Designing a minibinder against a Bellilinea nucleotidyltransferase family protein

The target is a nucleotidyltransferase family protein from Bellilinea.

Target sequence: MLPREFETALQTILEQLTGLPEAWALTGSVGMVLQGMPLQVHDIDVQTSPLGAIQIQQRLEGWMVEPVRQVESSFMRSLLGRAVVEGVEVEIIGGVQKRLEGGGWEEPVNVAEHRRRVEWRGLNVPVLVLEYEAEAYRRMGRLEKAEKIRRWLDSTKPLD

Starting binder sequence: MDYKEKYKKLFPKLTPEQKAEVQKAADGFLEYFRKLGGEEEELIEAARGAALYLVLKRLEAQQ

Folding the sequences together gives this model.
């Protein structure tokens, strides 16, 4: 279950993002906990399109601490912003592109293709599906995290 | 909040140096957005709004 401050922050985020035109979903530990994984949570991560990141920043203006900006590593690039809501850090991640082996970049992720909705306190919360998360972590070289997610998925499959 | 309206109201009040800073930041966002597709007009407004916000936050930190 989520700690109380995370539940409060998540409720606020869901209220502020009601009717957002661009597709978005929770990713990271909170998104996985809402799907049933027993994880410790550290922040709330919201993944969306590049335009969605700007829209979310507008909705969360009073809580923003780092404006949306372009960031890049050896493995990926995106837009990234940071807010603090009810004492909980919130990352806004837009237009994730993974680096291609030969140089250059994949098309930005289409969040709508990889999300599902889970019911939480009477609300339908969009989250990135666990199968997608596992593959994403594997591609970023975070093999231990990817395997943890896959073991969870295997352990929850029905037996004959 | 509507970044289009904020931009129209606040941008003319900036100094020439600040306007140049906003335009440079907006060009960077716009180039990034164009590579990702989408509606051109909406991307321009988003880029201008994000650029203005970035510059204004920097100015606040200098105070």

All structures and changes in binding described here are computed predictions, not measurements.

The first mutant makes the changes A50W/Y53F in the third helix of the starting binder, which has no reliable placement on the target and so no contacts to assign. It is predicted to bind worse. Its placement is also uncertain, leaving no structural explanation, and the starting design remains the running best.

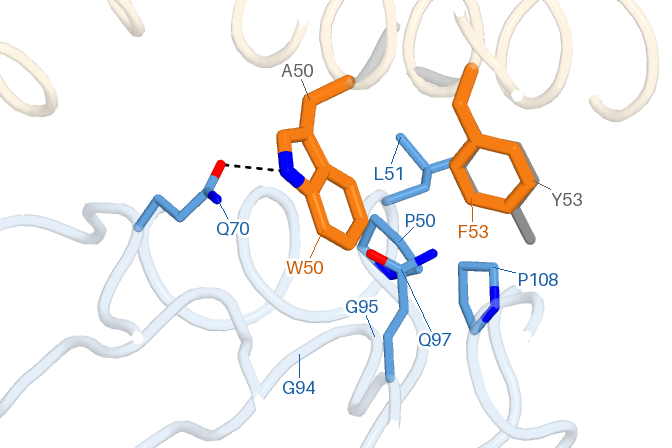
A50W/Y53F near target P50, L51, Q70 and Q97, with the old binder laid onto the new pose, old side chains in gray, new ones in orange and target residues in blue. Dashes in these pictures mark polar contacts in a single prediction; the text goes by what most predictions agree on, which may be fewer bonds.

Y32F/K35Y alters the binder's second helix, again at residues with no defined partners. Predicted binding is greatly improved, and this mutant becomes the running best. The binder now settles on a definite site, with F32 against target P50, Q70, R77, S78 and L79, and Y35 against target E107 and P108. The phenyl ring plausibly suits the nonpolar surface of proline and leucine, while tyrosine offers P108 a flat face, but the two contributions cannot be separated.

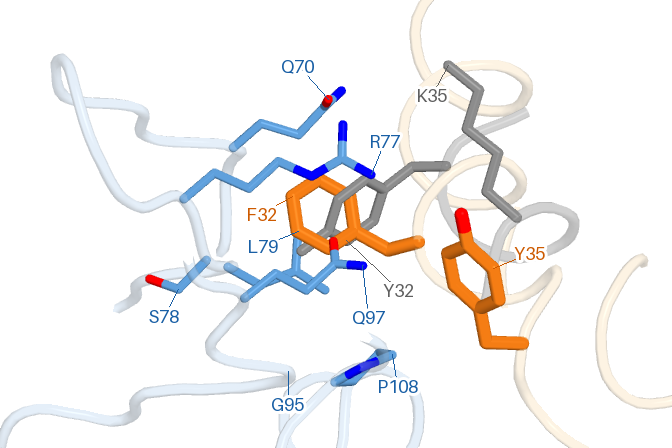
Y32F/K35Y with target Q70, R77, S78, L79 and P108.

Y3R/F32S replaces that phenylalanine together with Y3 of the first helix, which rests on target I54 and Q58 and hydrogen-bonds to Q57. The mutant is predicted to bind far worse than the running best. It has no dependable docking position, probably because aromatic packing is lost at one or both sites.

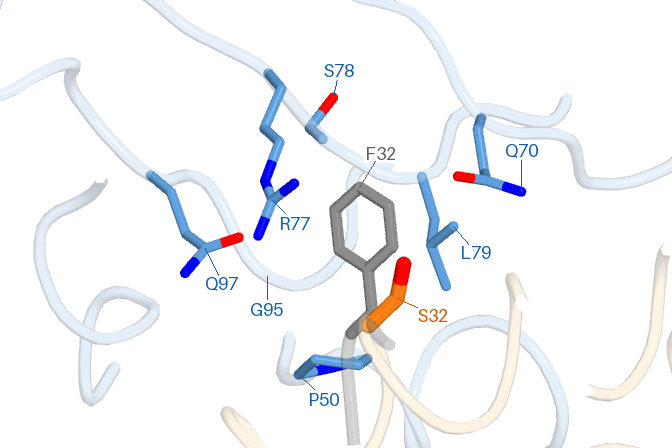
F32S laid onto the earlier design's pose, with target P50, Q70, R77, S78 and L79.

F29Y adds a hydroxyl to a second-helix ring that lies against target V68 and L79. Predicted binding is reduced. Y29 touches target I54 and L79 and hydrogen-bonds to the backbone of V68. Elsewhere, binder L36 gains target L51 while binder L54 loses target R69. The new bond may not repay the cost of taking a hydroxyl out of water and fitting it into a nonpolar patch.

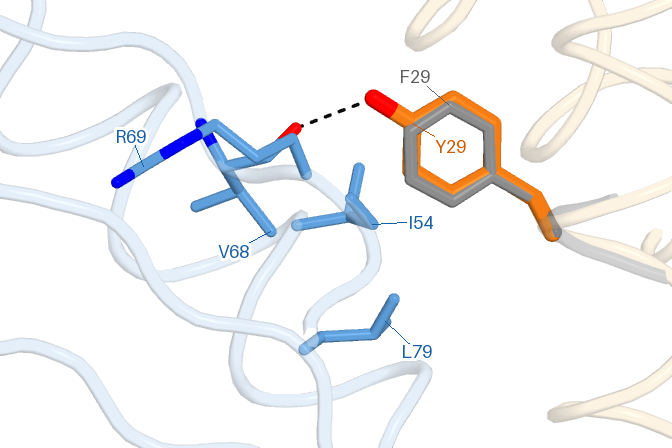
F29Y with target I54, V68, R69 and L79.

In Y35L/L54M, the binder residues replaced are Y35, on target E107 and P108, and third-helix L54, on target P67 and R69. This pair is predicted to bind worse. M54 keeps the same partners, whereas L35 reaches only P108. Reduced coverage of the target loop is a likely cause, although the more flexible methionine may contribute.

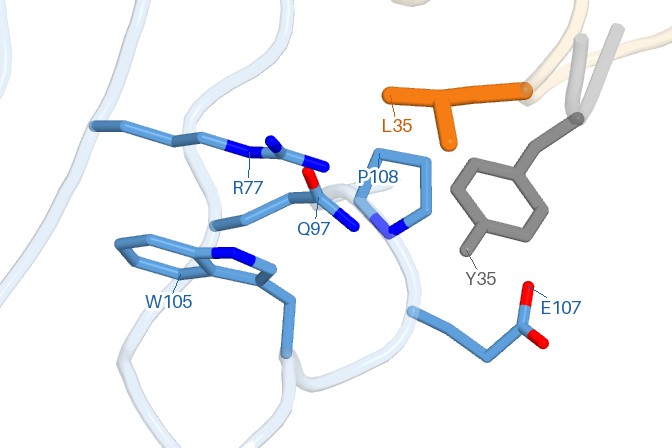
Y35L with target Q97, E107 and P108.

F29S/A50M removes the ring that meets target V68 and L79 and enlarges the third-helix alanine that meets target I54. Predicted binding falls sharply. The binder adopts a different pose, with S29 on target F75 and M50 on target F75, M140 and G141. Lost packing at position 29, crowding at position 50, or both could disfavor the earlier site.

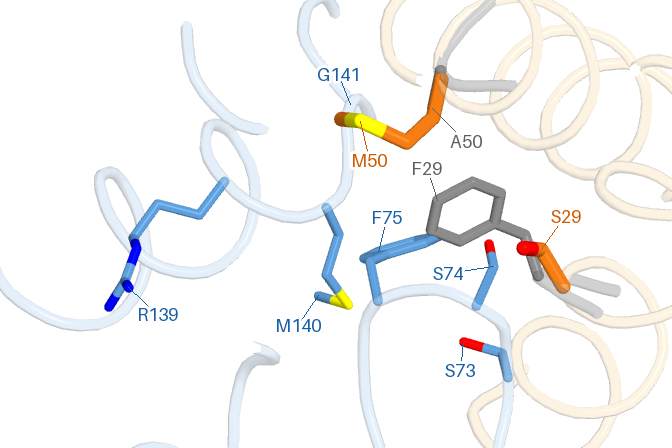
F29S/A50M with target F75, M140 and G141, the old binder laid onto the new pose.

L36M changes a second-helix leucine whose only target partner is P50. The mutant is predicted to bind better and is carried forward as the running best. M36 keeps that contact and adds target S49 and L51, suggesting that a longer, unbranched chain follows the start of this target helix more closely than leucine does.

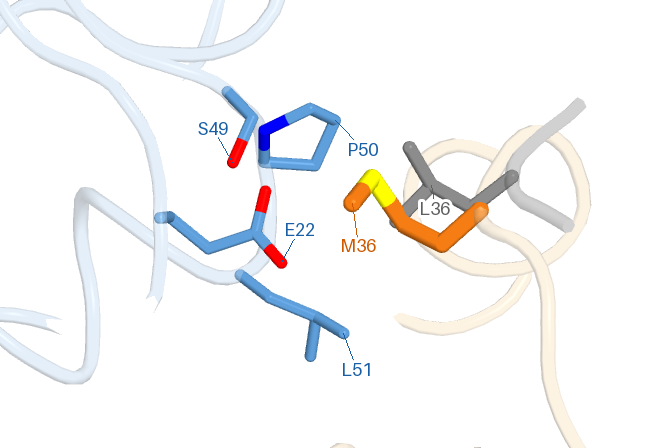
L36M with target E22, S49, P50 and L51.

M36N/Y53H replaces that methionine along with third-helix Y53, which leans on target Q57, E61 and P67. Predicted binding improves, and both changes enter the running best. N36 still touches target L51 and now hydrogen-bonds to its backbone and to target E22 and S49, while H53 only grazes target Q57 and P67. An amide can both donate and accept hydrogen bonds, which probably suits a helix start, where backbone groups often lack partners. The part played by H53 is unresolved.

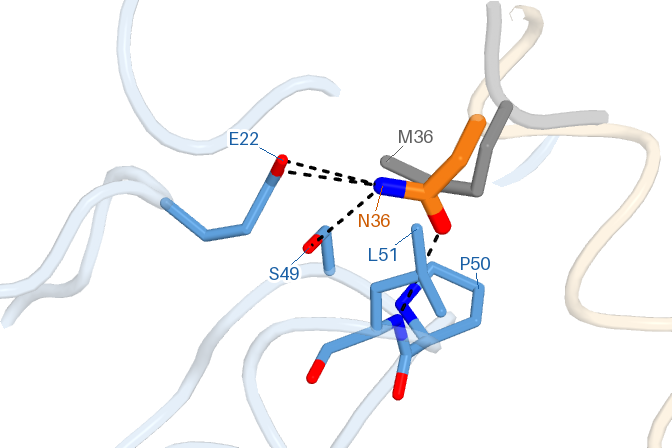
M36N with target E22, S49, P50 and L51.

E31R/L54I acts on binder E31, which forms a salt bridge with target R77, and binder L54, which lies on target P67 and R69. The result is a large reduction in predicted binding. The binder can no longer be placed with confidence. Repulsion between the arginines is a reasonable explanation, though isoleucine, branched close to the backbone, may also fit poorly.

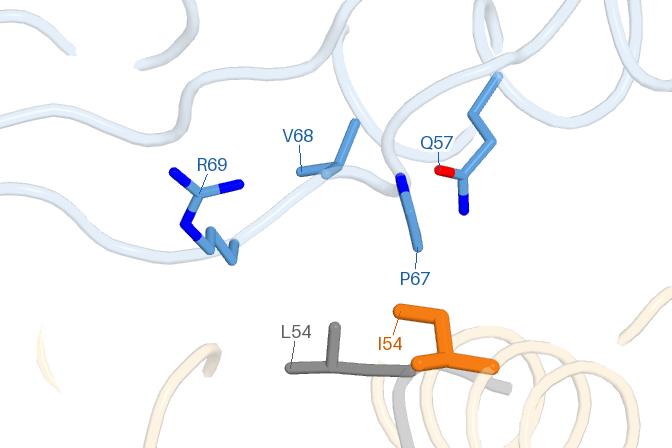
L54I with target Q57, P67, V68 and R69.

F33Y/L54T changes the same leucine together with second-helix F33, which nestles among target P50, L51 and I54. This mutant is predicted to bind much worse. No reliable complex emerges. Each change brings a hydroxyl to a contact previously made by hydrocarbon, and either could be costly.

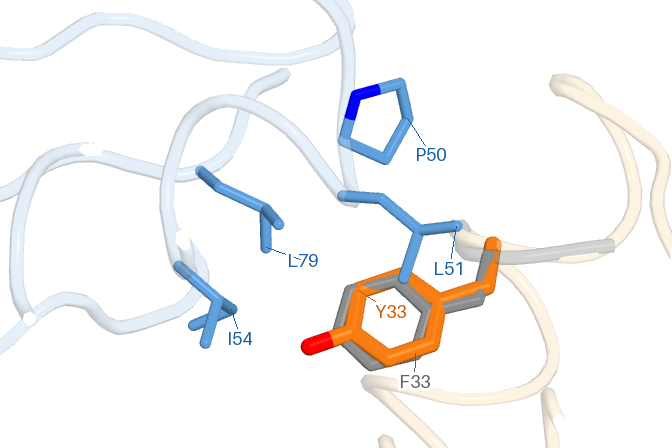
F33Y laid onto the earlier design's pose, with target P50, L51, I54 and L79.

F33I/L54E revisits these two binder residues, one facing the target helix and the other target P67 and R69. Predicted binding is strongly reduced. I33 retains only P50 and E54 only R69, and binder F32 loses target P50. Binder F29 gains target R69 and binder H53 hydrogen-bonds to target Q57, but these additions apparently cannot replace the lost nonpolar packing.

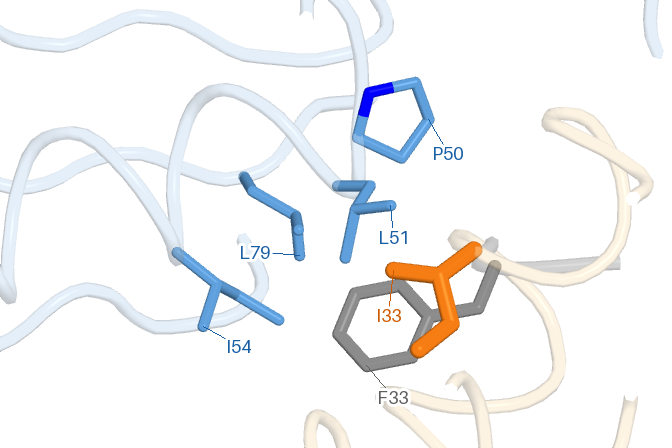
F33I from the F33I/L54E mutant, with target P50, L51, I54 and L79.

G28V/A50L enlarges two small binder residues, second-helix G28, which just brushes target Q70, and A50, which sits on target I54. It is predicted to bind far worse. V28 still hardly reaches Q70. L50 adds target V68, and binder L43 and A46 pick up target L51 and I54, respectively. However, binder F33 trades target L51 for L79, and binder Y35 loses the packing and hydrogen bond it has with target Q97 in the running best. The extra bulk seems to shift the binder away from its established fit.

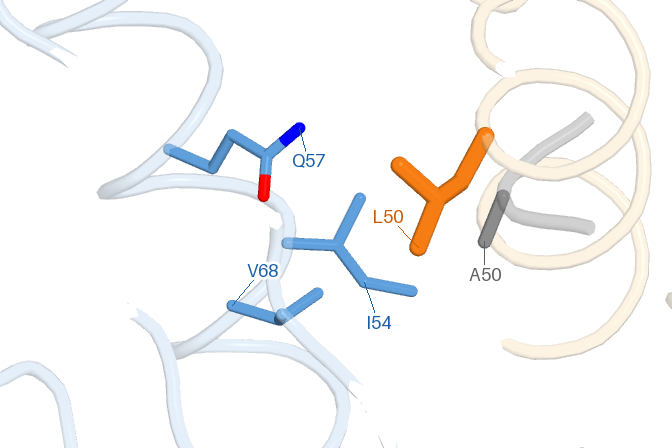
A50L with target I54, Q57 and V68.

The single change F33I replaces the ring that contacts target P50, L51 and I54. Predicted binding is reduced. I33 holds P50 and I54 but misses L51, and although binder F29 gains target R69, binder Y35 loses its hydrogen bond to target Q97. Isoleucine is probably too small to cover the patch. The larger loss with F33I/L54E implies that glutamate at position 54 carries a cost of its own.

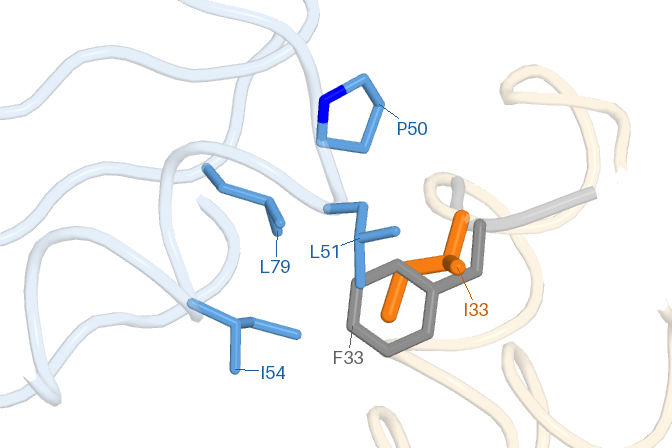
F33I with target P50, L51, I54 and L79.

F32Y/H53S restores the starting tyrosine where binder F32 meets target P50, Q70, R77, S78 and L79, and shortens H53, which lightly contacts target Q57 and P67. Predicted binding drops steeply. Y32 keeps those partners, adds target G95 and hydrogen-bonds to the backbones of R77, S78 and G95, while S53 stays at the margin. Binder E31 loses its salt bridge with target R77, and binder Y35 parts from target Q97. Making room for the hydroxyl may disrupt these neighboring interactions, though an effect of serine cannot be excluded.

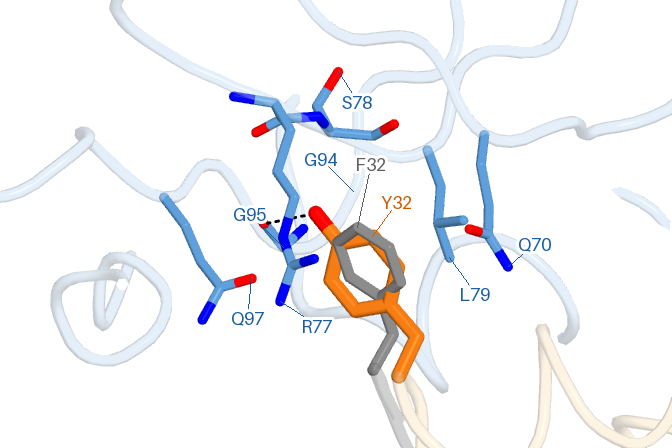
F32Y with target Q70, R77, S78, L79, G95 and Q97.

A25F/A50H puts rings in place of second-helix A25, which skims target Q70, and A50, on target I54. The mutant is predicted to bind worse. The backbone of F25 hydrogen-bonds to Q70, while H50 touches target I54 and V68 and hydrogen-bonds to target Q57 and the V68 backbone. Target R69 passes from binder L54 to binder F29. These contacts, mostly gains, do not readily explain the result.

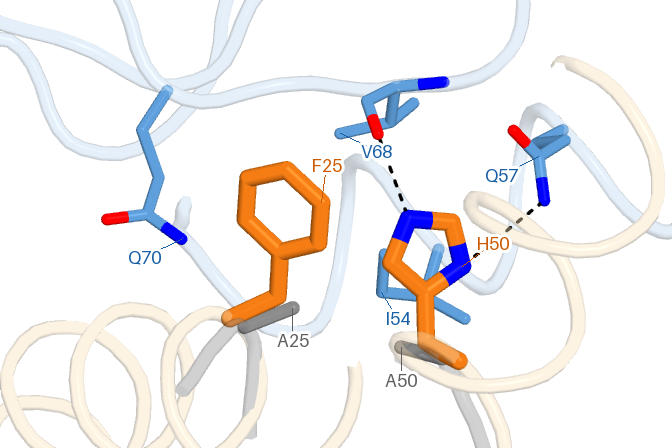
A25F/A50H with target I54, Q57, V68 and Q70.

Y3R on its own replaces the first-helix tyrosine that lies on target I54 and Q58 and hydrogen-bonds to Q57. Predicted binding is greatly reduced. The binder's placement becomes uncertain, suggesting that a flexible, charged chain cannot stand in for the ring. This change alone could account for the earlier Y3R/F32S result, so the cost of F32S remains unknown.

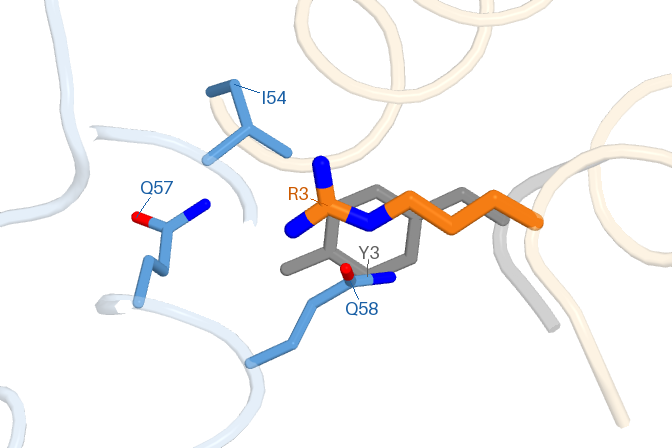
Y3R laid onto the earlier design's pose, with target I54, Q57 and Q58.

N36L returns the starting leucine to the position where asparagine hydrogen-bonds to target E22, S49 and the L51 backbone. The mutant is predicted to bind far worse. L36 finds no consistent partner on the target, and binder Y35 again loses target Q97. Leucine's side chain cannot form hydrogen bonds, which supports the view that the amide helps hold this end of the helix in place.

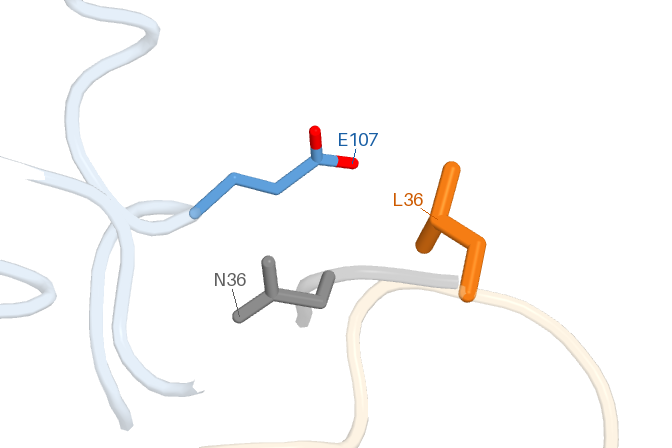
N36L with target E107, the old binder laid onto the new pose.

The best design overall is the one reached with M36N/Y53H. It differs from the start by Y32F/K35Y/L36N/Y53H, has a confidently modelled interface, and is predicted to bind far better than the starting binder.

Final binder sequence: MDYKEKYKKLFPKLTPEQKAEVQKAADGFLEFFRYNGGEEEELIEAARGAALHLVLKRLEAQQ

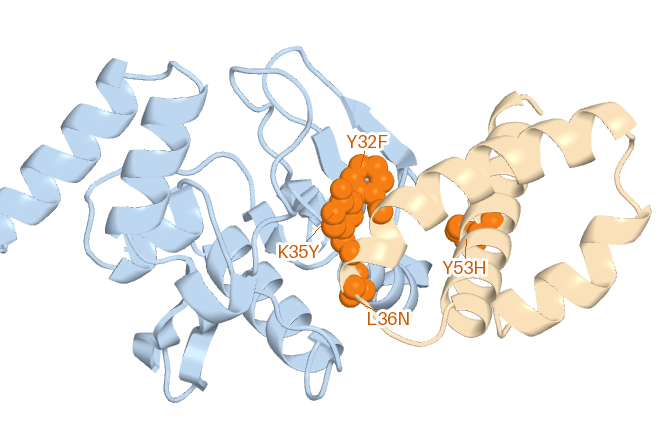
The whole final complex, with the target in pale blue, the binder in pale orange and the side chains that differ from the start as orange spheres.

The predictions favor a binder whose second helix presents an aromatic face to this target: F29 on target V68 and L79, F32 between target P50 and the strand bearing R77 to L79, and F33 on target P50, L51 and I54. Around these phenylalanines they favor side chains with matching polar groups. Binder Y3 packs against the target helix and bonds to Q57, binder Y35 covers target E107 and P108 and bonds to Q97, binder E31 pairs with target R77, and binder N36 bonds to target E22, S49 and the L51 backbone. On the third helix, a small A50 faces target I54, L54 lies on target P67 and R69, and K57 also meets P67. Single changes support the preferences at binder positions 3, 29, 33 and 36 most directly, while the others rest on paired changes or, for K57, on the modelled contact alone.

The predictions disfavor shrinking the three phenylalanines or adding hydroxyls to them, putting arginine at binder position 3 or 31, enlarging A50, and replacing Y35, N36 or L54. Several mutants gain hydrogen bonds yet are predicted to bind worse, so a new contact appears worthwhile mainly when the surrounding packing and polar pairs stay intact.